User: The target is an AbrB/MazE/SpoVT family DNA-binding domain-containing protein from a Candidatus Bathyarchaeota archaeon.

Target sequence: MPMLRDEKFLARLQRGNRIQVPVLIMWKHKLNAGEVLRVRVWSSEAHTGESFYVRLSKDGRFRVPKIVVEELELEPGTVLGCTLYSETAEGE

Starting nanobody, numbered sequentially: EVQLVESGGGLVQAGESLRLSCAASGSISSRSNMGWYRQPPGKQREGVAAINPDVVPDYAESVKGRFAISKANAKNTVYLQMNSLRPEDTAVYYCKVALSGKEYWGQGTQVTVSS

Folding the sequences together gives this model.
């Protein structure tokens, strides 16, 4: 598995509470459909965020868990900061 | 088998625009990701822009606001509109198409931006 550094991007929450992972990030780190990713999303307005695990869909999206949507009071159209975490070769 | 042919490269002055095209020969899935990489002189190949099947683009930070990627599904063609070109945009530009763990690359087209 290629070493994935923490990748940060902004994304607009889509209908169905989905977020699109940028294609260039997926290519850089060879991310494929079905892959489980650890993600943090945060609201700059609330200065808060949540981490969770998701499965990358065939179209390069993931769904934000409903409980996270409710806790952060997210709506489609909200712009979120996103961080993808990886299992790194650094150990630990 | 898919072959990709880039065109539209050339020599231009800083501040000018170019439009690159990449036509795919053969059948590609509407579910393919398409995009552009570039290799500047003496440097590693780097991602420039990509577009997903739902026509959602993403860009390298160095080109945001200046470059625009688009595609014409009926023509199996992806385009890169490059505006406000700078000498540091000088590179060989490569088209990339990827689906289901397979990736295809074009032969590259040279873009040279003089000051």
């Amino acid at each position: 598995m290629p070493m994935l550094r923490d990748e940060k991007f902004l994304a607009r929450l889509q209908r169905g509470n989905r977020i699109q992972v940028p294609v260039l990030i997926m290519w850089k780190h060879k991310l494929n459909a079905g892959e489980v990713l650890r993600v943090r999303v945060w609201s700059s307005e609330a200065h808060t965020g949540e981490s969770f695990y998701v499965r990358l869909s065939k179209d390069g999206r993931f769904r934000v868990p409903k409980i996270v949507v409710e806790e952060l009071e997210l709506e489609p159209g909200t712009v979120l900061g996103c961080t993808l975490y990886s299992e790194t070769a650094e150990g630990e | 088998e898919v072959q990709l042919v880039e065109s539209g490269g050339g020599l231009v002055q800083a501040g000018e625009s170019l439009r690159l095209s990449c036509a795919a020969s053969g059948s590609i899935s509407s579910r393919s990701n398409m995009g552009w990489y570039r290799q500047p002189p003496g440097k590693q190949r780097e991602g420039v822009a990509a577009i997903n099947p739902d026509v959602v683009p993403d860009y390298a930070e160095s080109v945001k606001g200046r470059f625009a990627i688009s595609k014409a599904n009926a023509k199996n063609t992806v385009y890169l509109q490059m505006n406000s070109l700078r000498p540091e945009d000088t590179a060989v530009y490569y088209c990339k198409v990827a689906l289901s763990g397979k990736e295809y690359w074009g032969q590259g087209t040279q873009v040279t931006v003089s000051s």

Advisor: Every structure and binding effect discussed here is a model's prediction, not a measurement.

User: The first round is Asn52His + Tyr59Asn, in the nanobody's CDR2. Asn52 hydrogen-bonds to target Gln20, and Tyr59 grazes target Leu24. What happens?

Advisor: Computed binding goes down sharply, and the nanobody cannot be placed reliably. Histidine may fit poorly beside target Gln20, though either swap could be responsible. The starting design remains the incumbent.

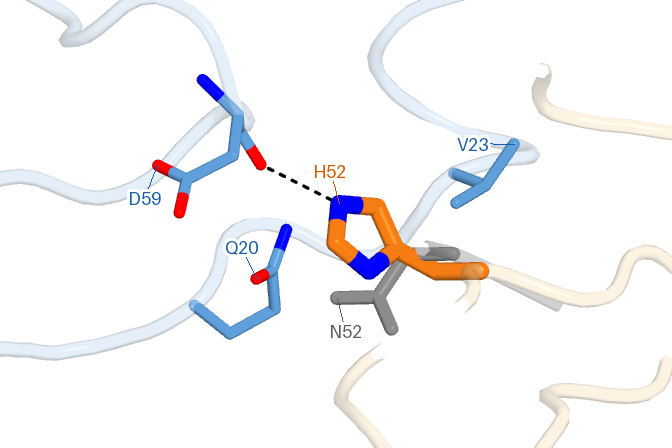
Asn52His near target Gln20, Val23 and Asp59, with the old side chain gray, the new orange and target residues blue. These views use one predicted model apiece and draw its polar contacts as dashes; only those that persist from model to model count as bonds in the text.

User: What about Ala50Val + Asp54Trp + Tyr59Val + Lys96Leu? In CDR2, Ala50 sits against target Val23, Leu24 and Trp27, while Asp54 salt-bridges target Arg61 near the like-charged target Asp59. CDR3's Lys96 rests on target Trp27.

Advisor: This is predicted to be strongly deleterious. No dependable complex emerges, possibly because valine at 50 crowds the target helix.

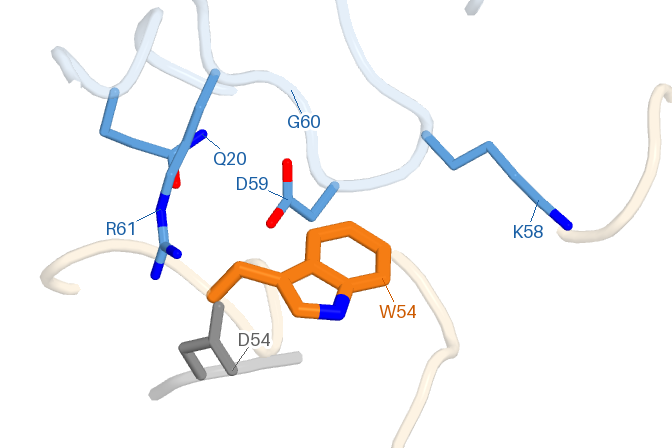
Asp54Trp overlaid on the earlier pose, near target Asp59 and Arg61.

User: And Arg31Ser + Asn33Pro in CDR1? Arg31 has no stable contact, while Asn33 lies against target Val23 and Trp27.

Advisor: Computed binding goes down. Pro33 keeps those neighbors and binder Glu103 gains a salt bridge to target Lys30, but binder Asn52 loses its hydrogen bond. Proline may restrict how the loops settle.

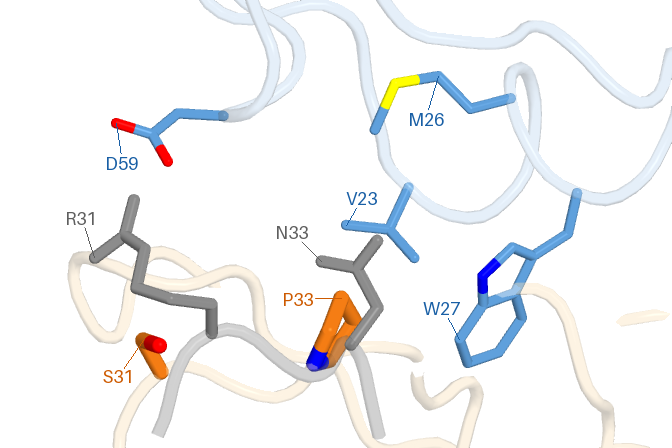
Arg31Ser + Asn33Pro with target Val23, Met26 and Trp27.

User: How does Asn33Arg + Met34Phe fare? Met34, also in CDR1, only brushes target Trp27.

Advisor: The pair is computed to be unfavorable. Arg33 adds contact with target Met26 and a hydrogen bond to target Asp59's backbone, while Phe34 stays marginal. Binder Ala50 loses target Trp27, which may outweigh those gains.

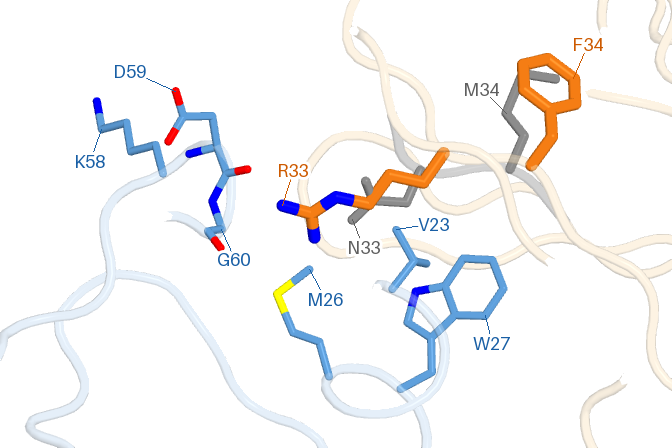
Asn33Arg + Met34Phe with target Met26, Trp27 and Asp59.

User: Next is Met34Asn + Gly35Asp + Asp54Tyr + Lys96Gly. CDR1's Gly35, like Met34, skims target Trp27, where Lys96 rests.

Advisor: Computed binding drops steeply, leaving the placement uncertain. Adding a carboxylate near the target tryptophan while removing lysine's long chain plausibly spoils the ring's nonpolar surroundings.

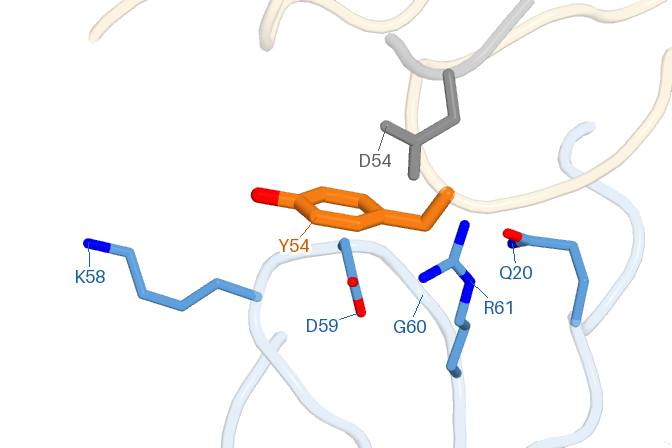
Asp54Tyr overlaid on the earlier pose, near target Asp59 and Arg61.

User: What of Met34Phe + Gly35Leu, at those same light contacts with target Trp27?

Advisor: It is predicted to be highly deleterious, with no trustworthy pose. Glycine has no side chain, so leucine may take space the target's ring needs.

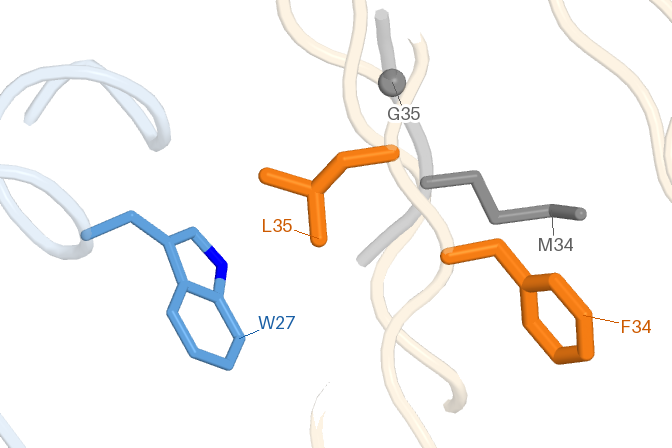
Met34Phe + Gly35Leu beside target Trp27.

User: And Val56Ile + Leu99Val, in CDR2 and CDR3? Neither original residue touches the target consistently.

Advisor: Computed binding goes up, and this becomes the incumbent. Ile56 just reaches target Gln14 and Gln20, while Val99 has no lasting contact. Isoleucine's extra carbon may fill out the interface's edge, but neither swap is tested alone.

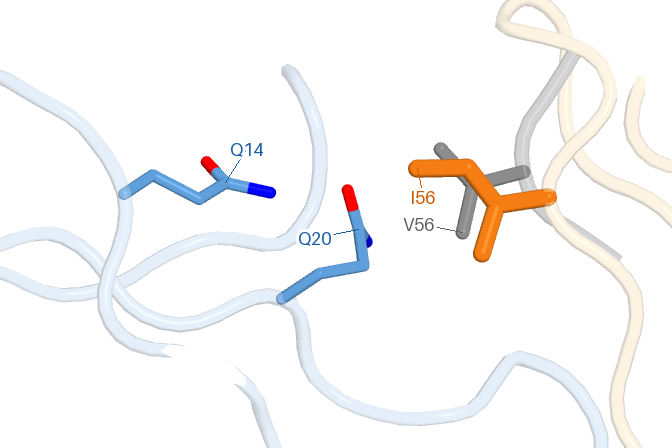
Val56Ile beside target Gln14 and Gln20.

User: Now Met34Ala + Asp58Glu + Tyr59Phe + Lys96Arg. CDR2's Asp58 nestles against target Pro22, Val23 and Leu24, hydrogen-bonding to the backbone of the latter two.

Advisor: Against the new incumbent, this is computed to be very unfavorable. No reliable pose remains. Aspartate probably caps the start of the target helix, where backbone amides are exposed, and glutamate may be too long for that.

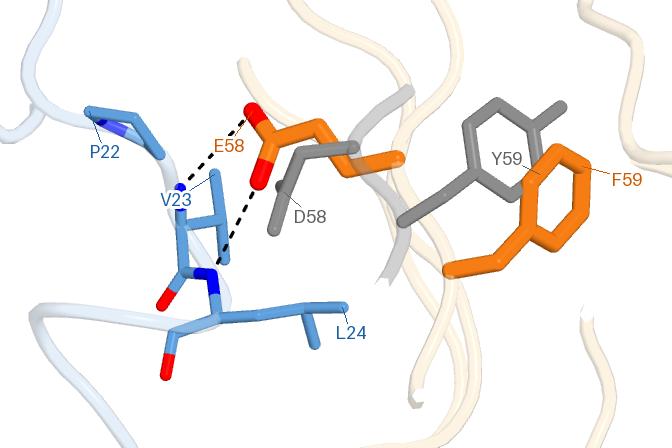
Asp58Glu + Tyr59Phe with target Pro22, Val23 and Leu24.

User: What about Asn33His + Gly35Asn + Asp54Val + Tyr59His? Asp54 pairs with target Arg61, and the others border the target helix.

Advisor: Computed binding falls a long way. Without a credible complex the cause is unclear, though crowding at binder position 35 is again possible.

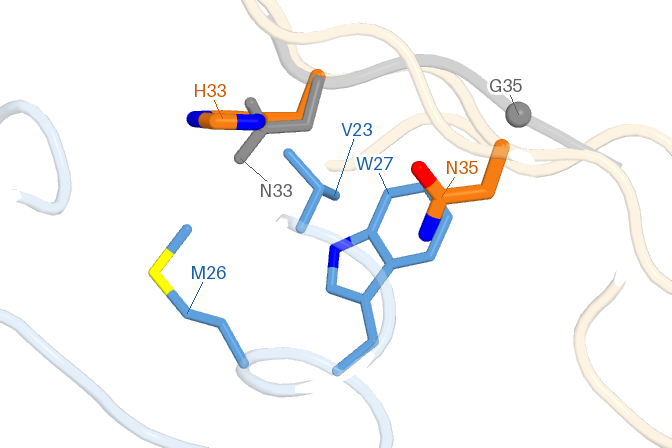
Asn33His + Gly35Asn overlaid on the earlier pose, near target Val23 and Trp27.

User: Then Arg31Gly + Asp58Glu + Tyr59Val + Lys96Leu? In the incumbent, Arg31 grazes target Asp59, while Asp58 and Lys96 meet the target helix.

Advisor: The prediction is strongly deleterious, and the docking is unresolved. Disturbing both the backbone hydrogen bonds and the packing around target Trp27 could explain it.

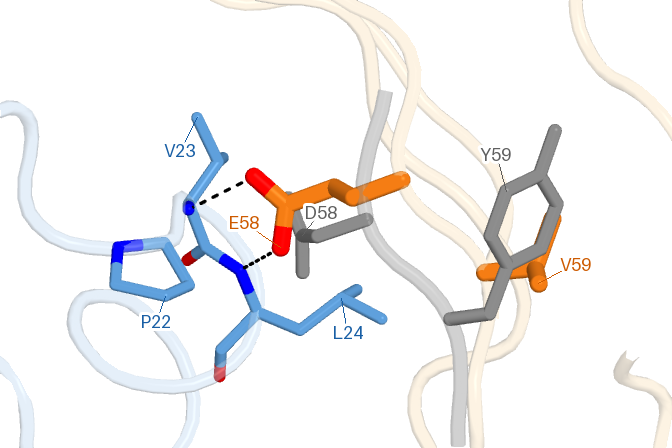
Asp58Glu + Tyr59Val with target Pro22, Val23 and Leu24.

User: How about Met34Tyr + Ala50Leu? Ala50 is tucked against target Val23, Leu24 and Trp27, which Met34 only skims.

Advisor: This is computed to be highly unfavorable, with no convincing arrangement. Although the patch is hydrophobic, it may have room for little more than alanine's methyl group.

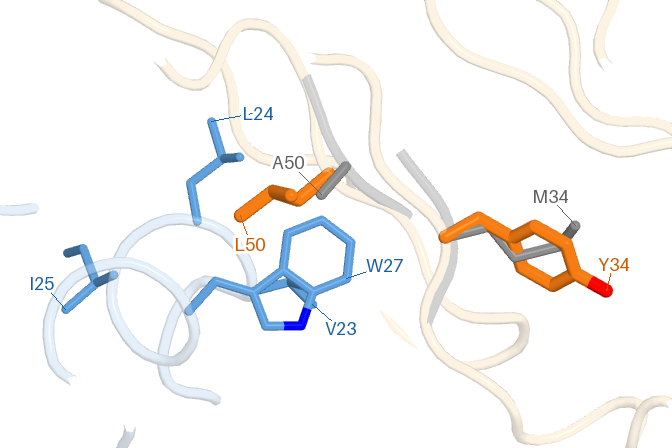
Met34Tyr + Ala50Leu overlaid on the earlier pose, near target Val23, Leu24 and Trp27.

User: Next comes Arg31Thr + Ile51Gln + Asp54Gly + Asp58Glu. CDR2's Ile51 brushes target Val23, and the aspartates engage target Arg61 and the helix backbone.

Advisor: Computed binding goes down heavily, and no pose is dependable. Glutamate at 58 is a recurring suspect, although a polar residue at 51 might also unsettle the nanobody's own packing.

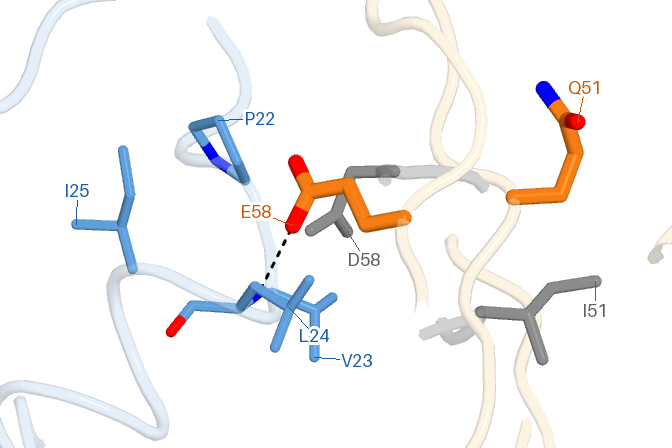
Ile51Gln + Asp58Glu with target Pro22, Val23 and Leu24.

User: And Ser32Ala + Asn33Leu + Met34Arg + Glu103Ser? CDR1's Ser32 and CDR3's Glu103 lack stable contacts, while Asn33 meets target Val23 and Trp27.

Advisor: The set is predicted to be severely deleterious. Leu33 keeps the same neighbors, Arg34 still grazes target Trp27, and the others remain unengaged, so the contacts do not explain the loss.

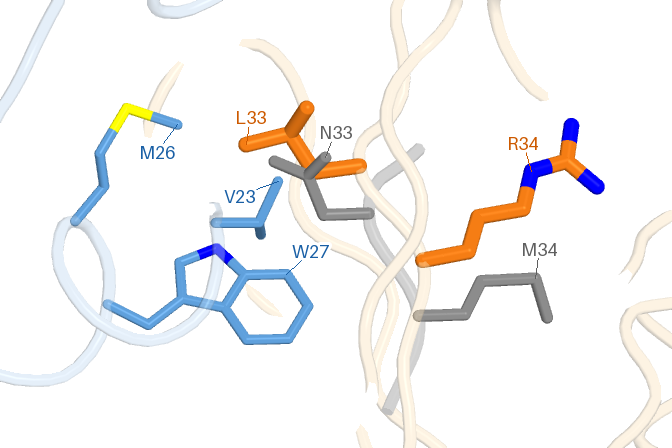
Asn33Leu + Met34Arg with target Val23, Met26 and Trp27.

User: What does Val99Asn + Ser100Gly do? Neither CDR3 residue holds a contact with the target.

Advisor: It is predicted to be roughly neutral, so the incumbent stays. The replacements find no steady partner either, which probably explains the tolerance.

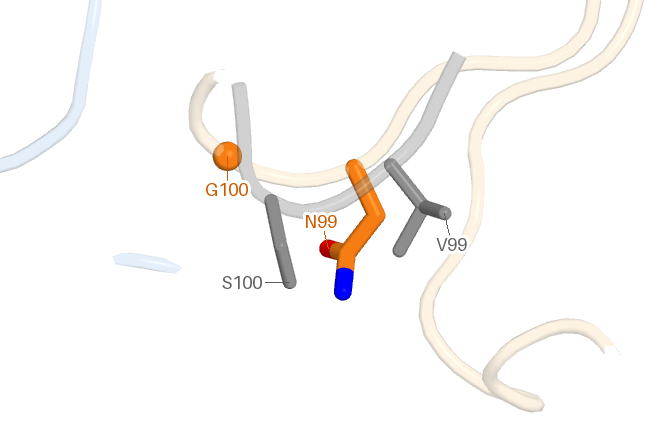
Val99Asn + Ser100Gly, with no target residue near enough to draw.

User: Now Asn33Tyr + Asp58Thr + Tyr59Ala + Ala98Met. CDR3's Ala98 sits against target Trp27, and the others also line that helix.

Advisor: Computed binding declines sharply, with no secure placement. Threonine may fail to reproduce aspartate's hydrogen bonds, or methionine may crowd the target tryptophan.

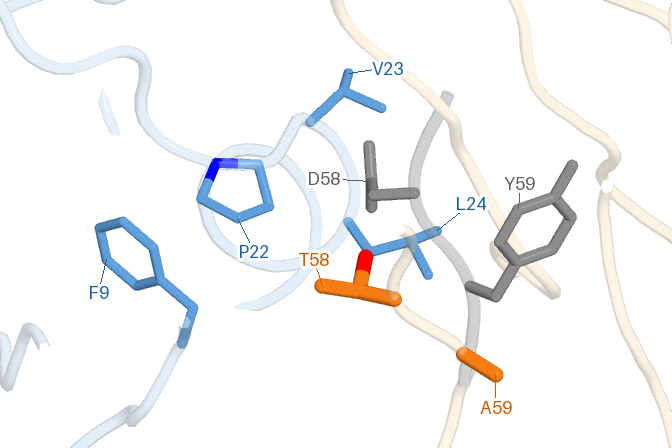
Asp58Thr + Tyr59Ala with target Phe9, Pro22, Val23 and Leu24.

User: What about Gly35Ser + Ile56Leu? Gly35 lightly touches target Trp27, as Ile56 does target Gln14 and Gln20.

Advisor: These swaps are computed to be unfavorable. The pose shifts, with Ser35 grazing target Val23 and Leu56 target Leu10. Binder Tyr37 and Asn52 pick up target Leu24 and Pro22, respectively. However, binder Asn33 and Ala50 lose target Trp27, Ala50 also loses target Val23, and binder Arg31 approaches the like-charged target Arg61. Poorer seating on the helix is the likely cost.

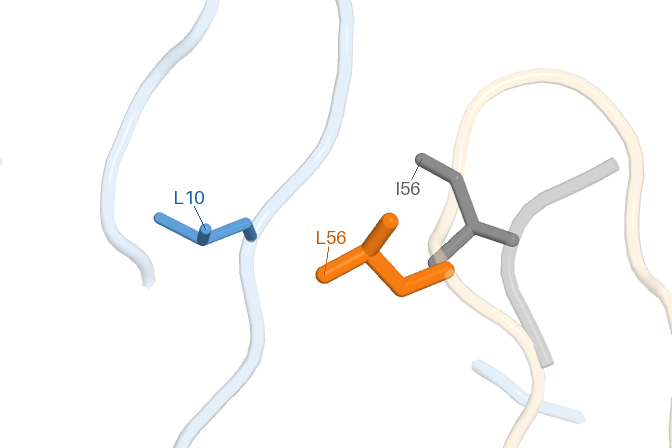
Ile56Leu near target Leu10, with the old binder overlaid on the new pose.

User: And Asn33Phe + Asn52Ala + Asp54Ser + Ala98Thr? Asn33 and Ala98 flank target Trp27, Asn52 bonds to target Gln20, and Asp54 pairs with target Arg61.

Advisor: The combination is predicted to be beneficial and becomes the incumbent. Phe33 spans target Val23, Met26, Trp27, Asp59 and Gly60. Ala52 rests against target Gln20, while Ser54 takes over the hydrogen bond to it. Thr98 both contacts and hydrogen-bonds to target Trp27, and binder Pro53 now meets target Asp59. Broader packing and well-placed hydroxyls may outweigh the lost salt bridge, but no single swap can be credited.

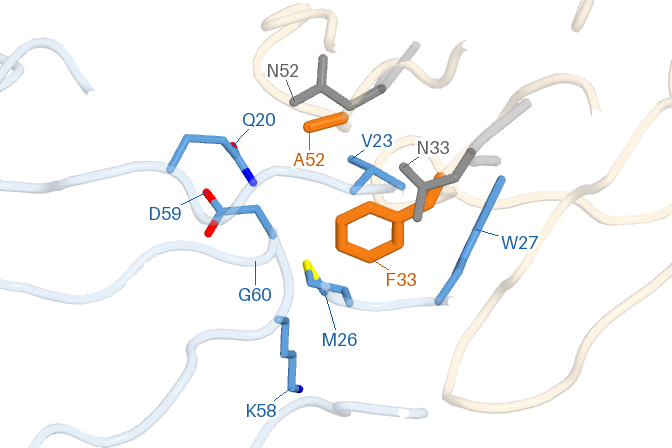
Asn33Phe + Asn52Ala with target Gln20, Val23, Met26, Trp27 and Asp59.

User: How does Phe33Leu + Ala50Pro + Thr98Ile + Gly101Asp fare? Phe33, Ala50 and Thr98 surround target Trp27, and CDR3's Gly101 brushes target Asn32.

Advisor: Computed binding goes down steeply, and the complex is no longer well defined. Isoleucine lacks threonine's hydroxyl, leucine offers less surface than phenylalanine, and proline may distort the backbone. Any of these could contribute.

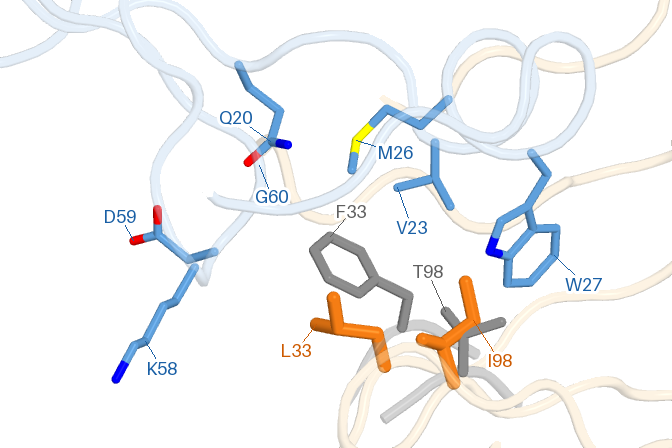
Phe33Leu + Thr98Ile overlaid on the earlier pose, near target Val23, Met26 and Trp27.

User: Which design is best overall?

Advisor: The incumbent carrying Asn33Phe + Asn52Ala + Asp54Ser + Val56Ile + Ala98Thr + Leu99Val. Its computed binding is far better than the start's, and its interface is predicted with confidence.

Its sequence: EVQLVESGGGLVQAGESLRLSCAASGSISSRSFMGWYRQPPGKQREGVAAIAPSVIPDYAESVKGRFAISKANAKNTVYLQMNSLRPEDTAVYYCKVTVSGKEYWGQGTQVTVSS

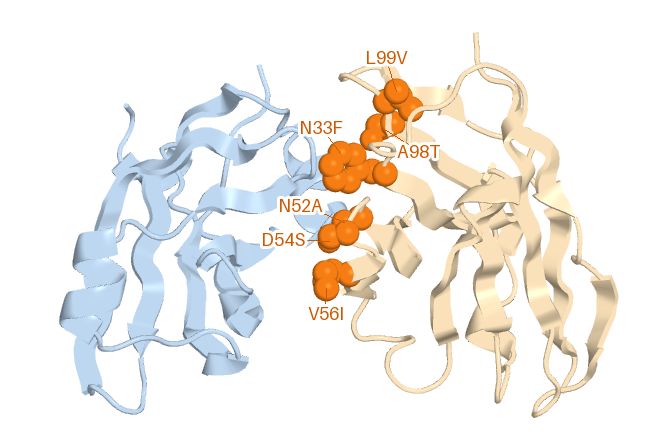
The whole final complex, with the target pale blue, the binder pale orange and changed side chains as orange spheres.

User: What does this target want from a binder?

Advisor: The predictions favor a close fit around the helix bearing target Val23, Leu24 and Trp27. The binder encloses that tryptophan with aromatic Phe33 and framework Tyr37, small Ala50, long-chained Lys96 and hydrogen-bonding Thr98. The short carboxylate of binder Asp58 holds the helix backbone. Beside target Gln20, the favored binder residues are compact Ala52, hydroxyl-bearing Ser54 and nonpolar Ile56, with Pro53 against target Asp59. A salt bridge to target Arg61 appears dispensable.

The predictions disfavor designs that give binder position 35 a side chain, enlarge Ala50, or replace Asp58 or Lys96. Variants changing binder Met34 or Tyr59 also consistently lose computed binding, despite those residues' slight contacts. Because every round combines swaps, these preferences for individual positions remain inferences.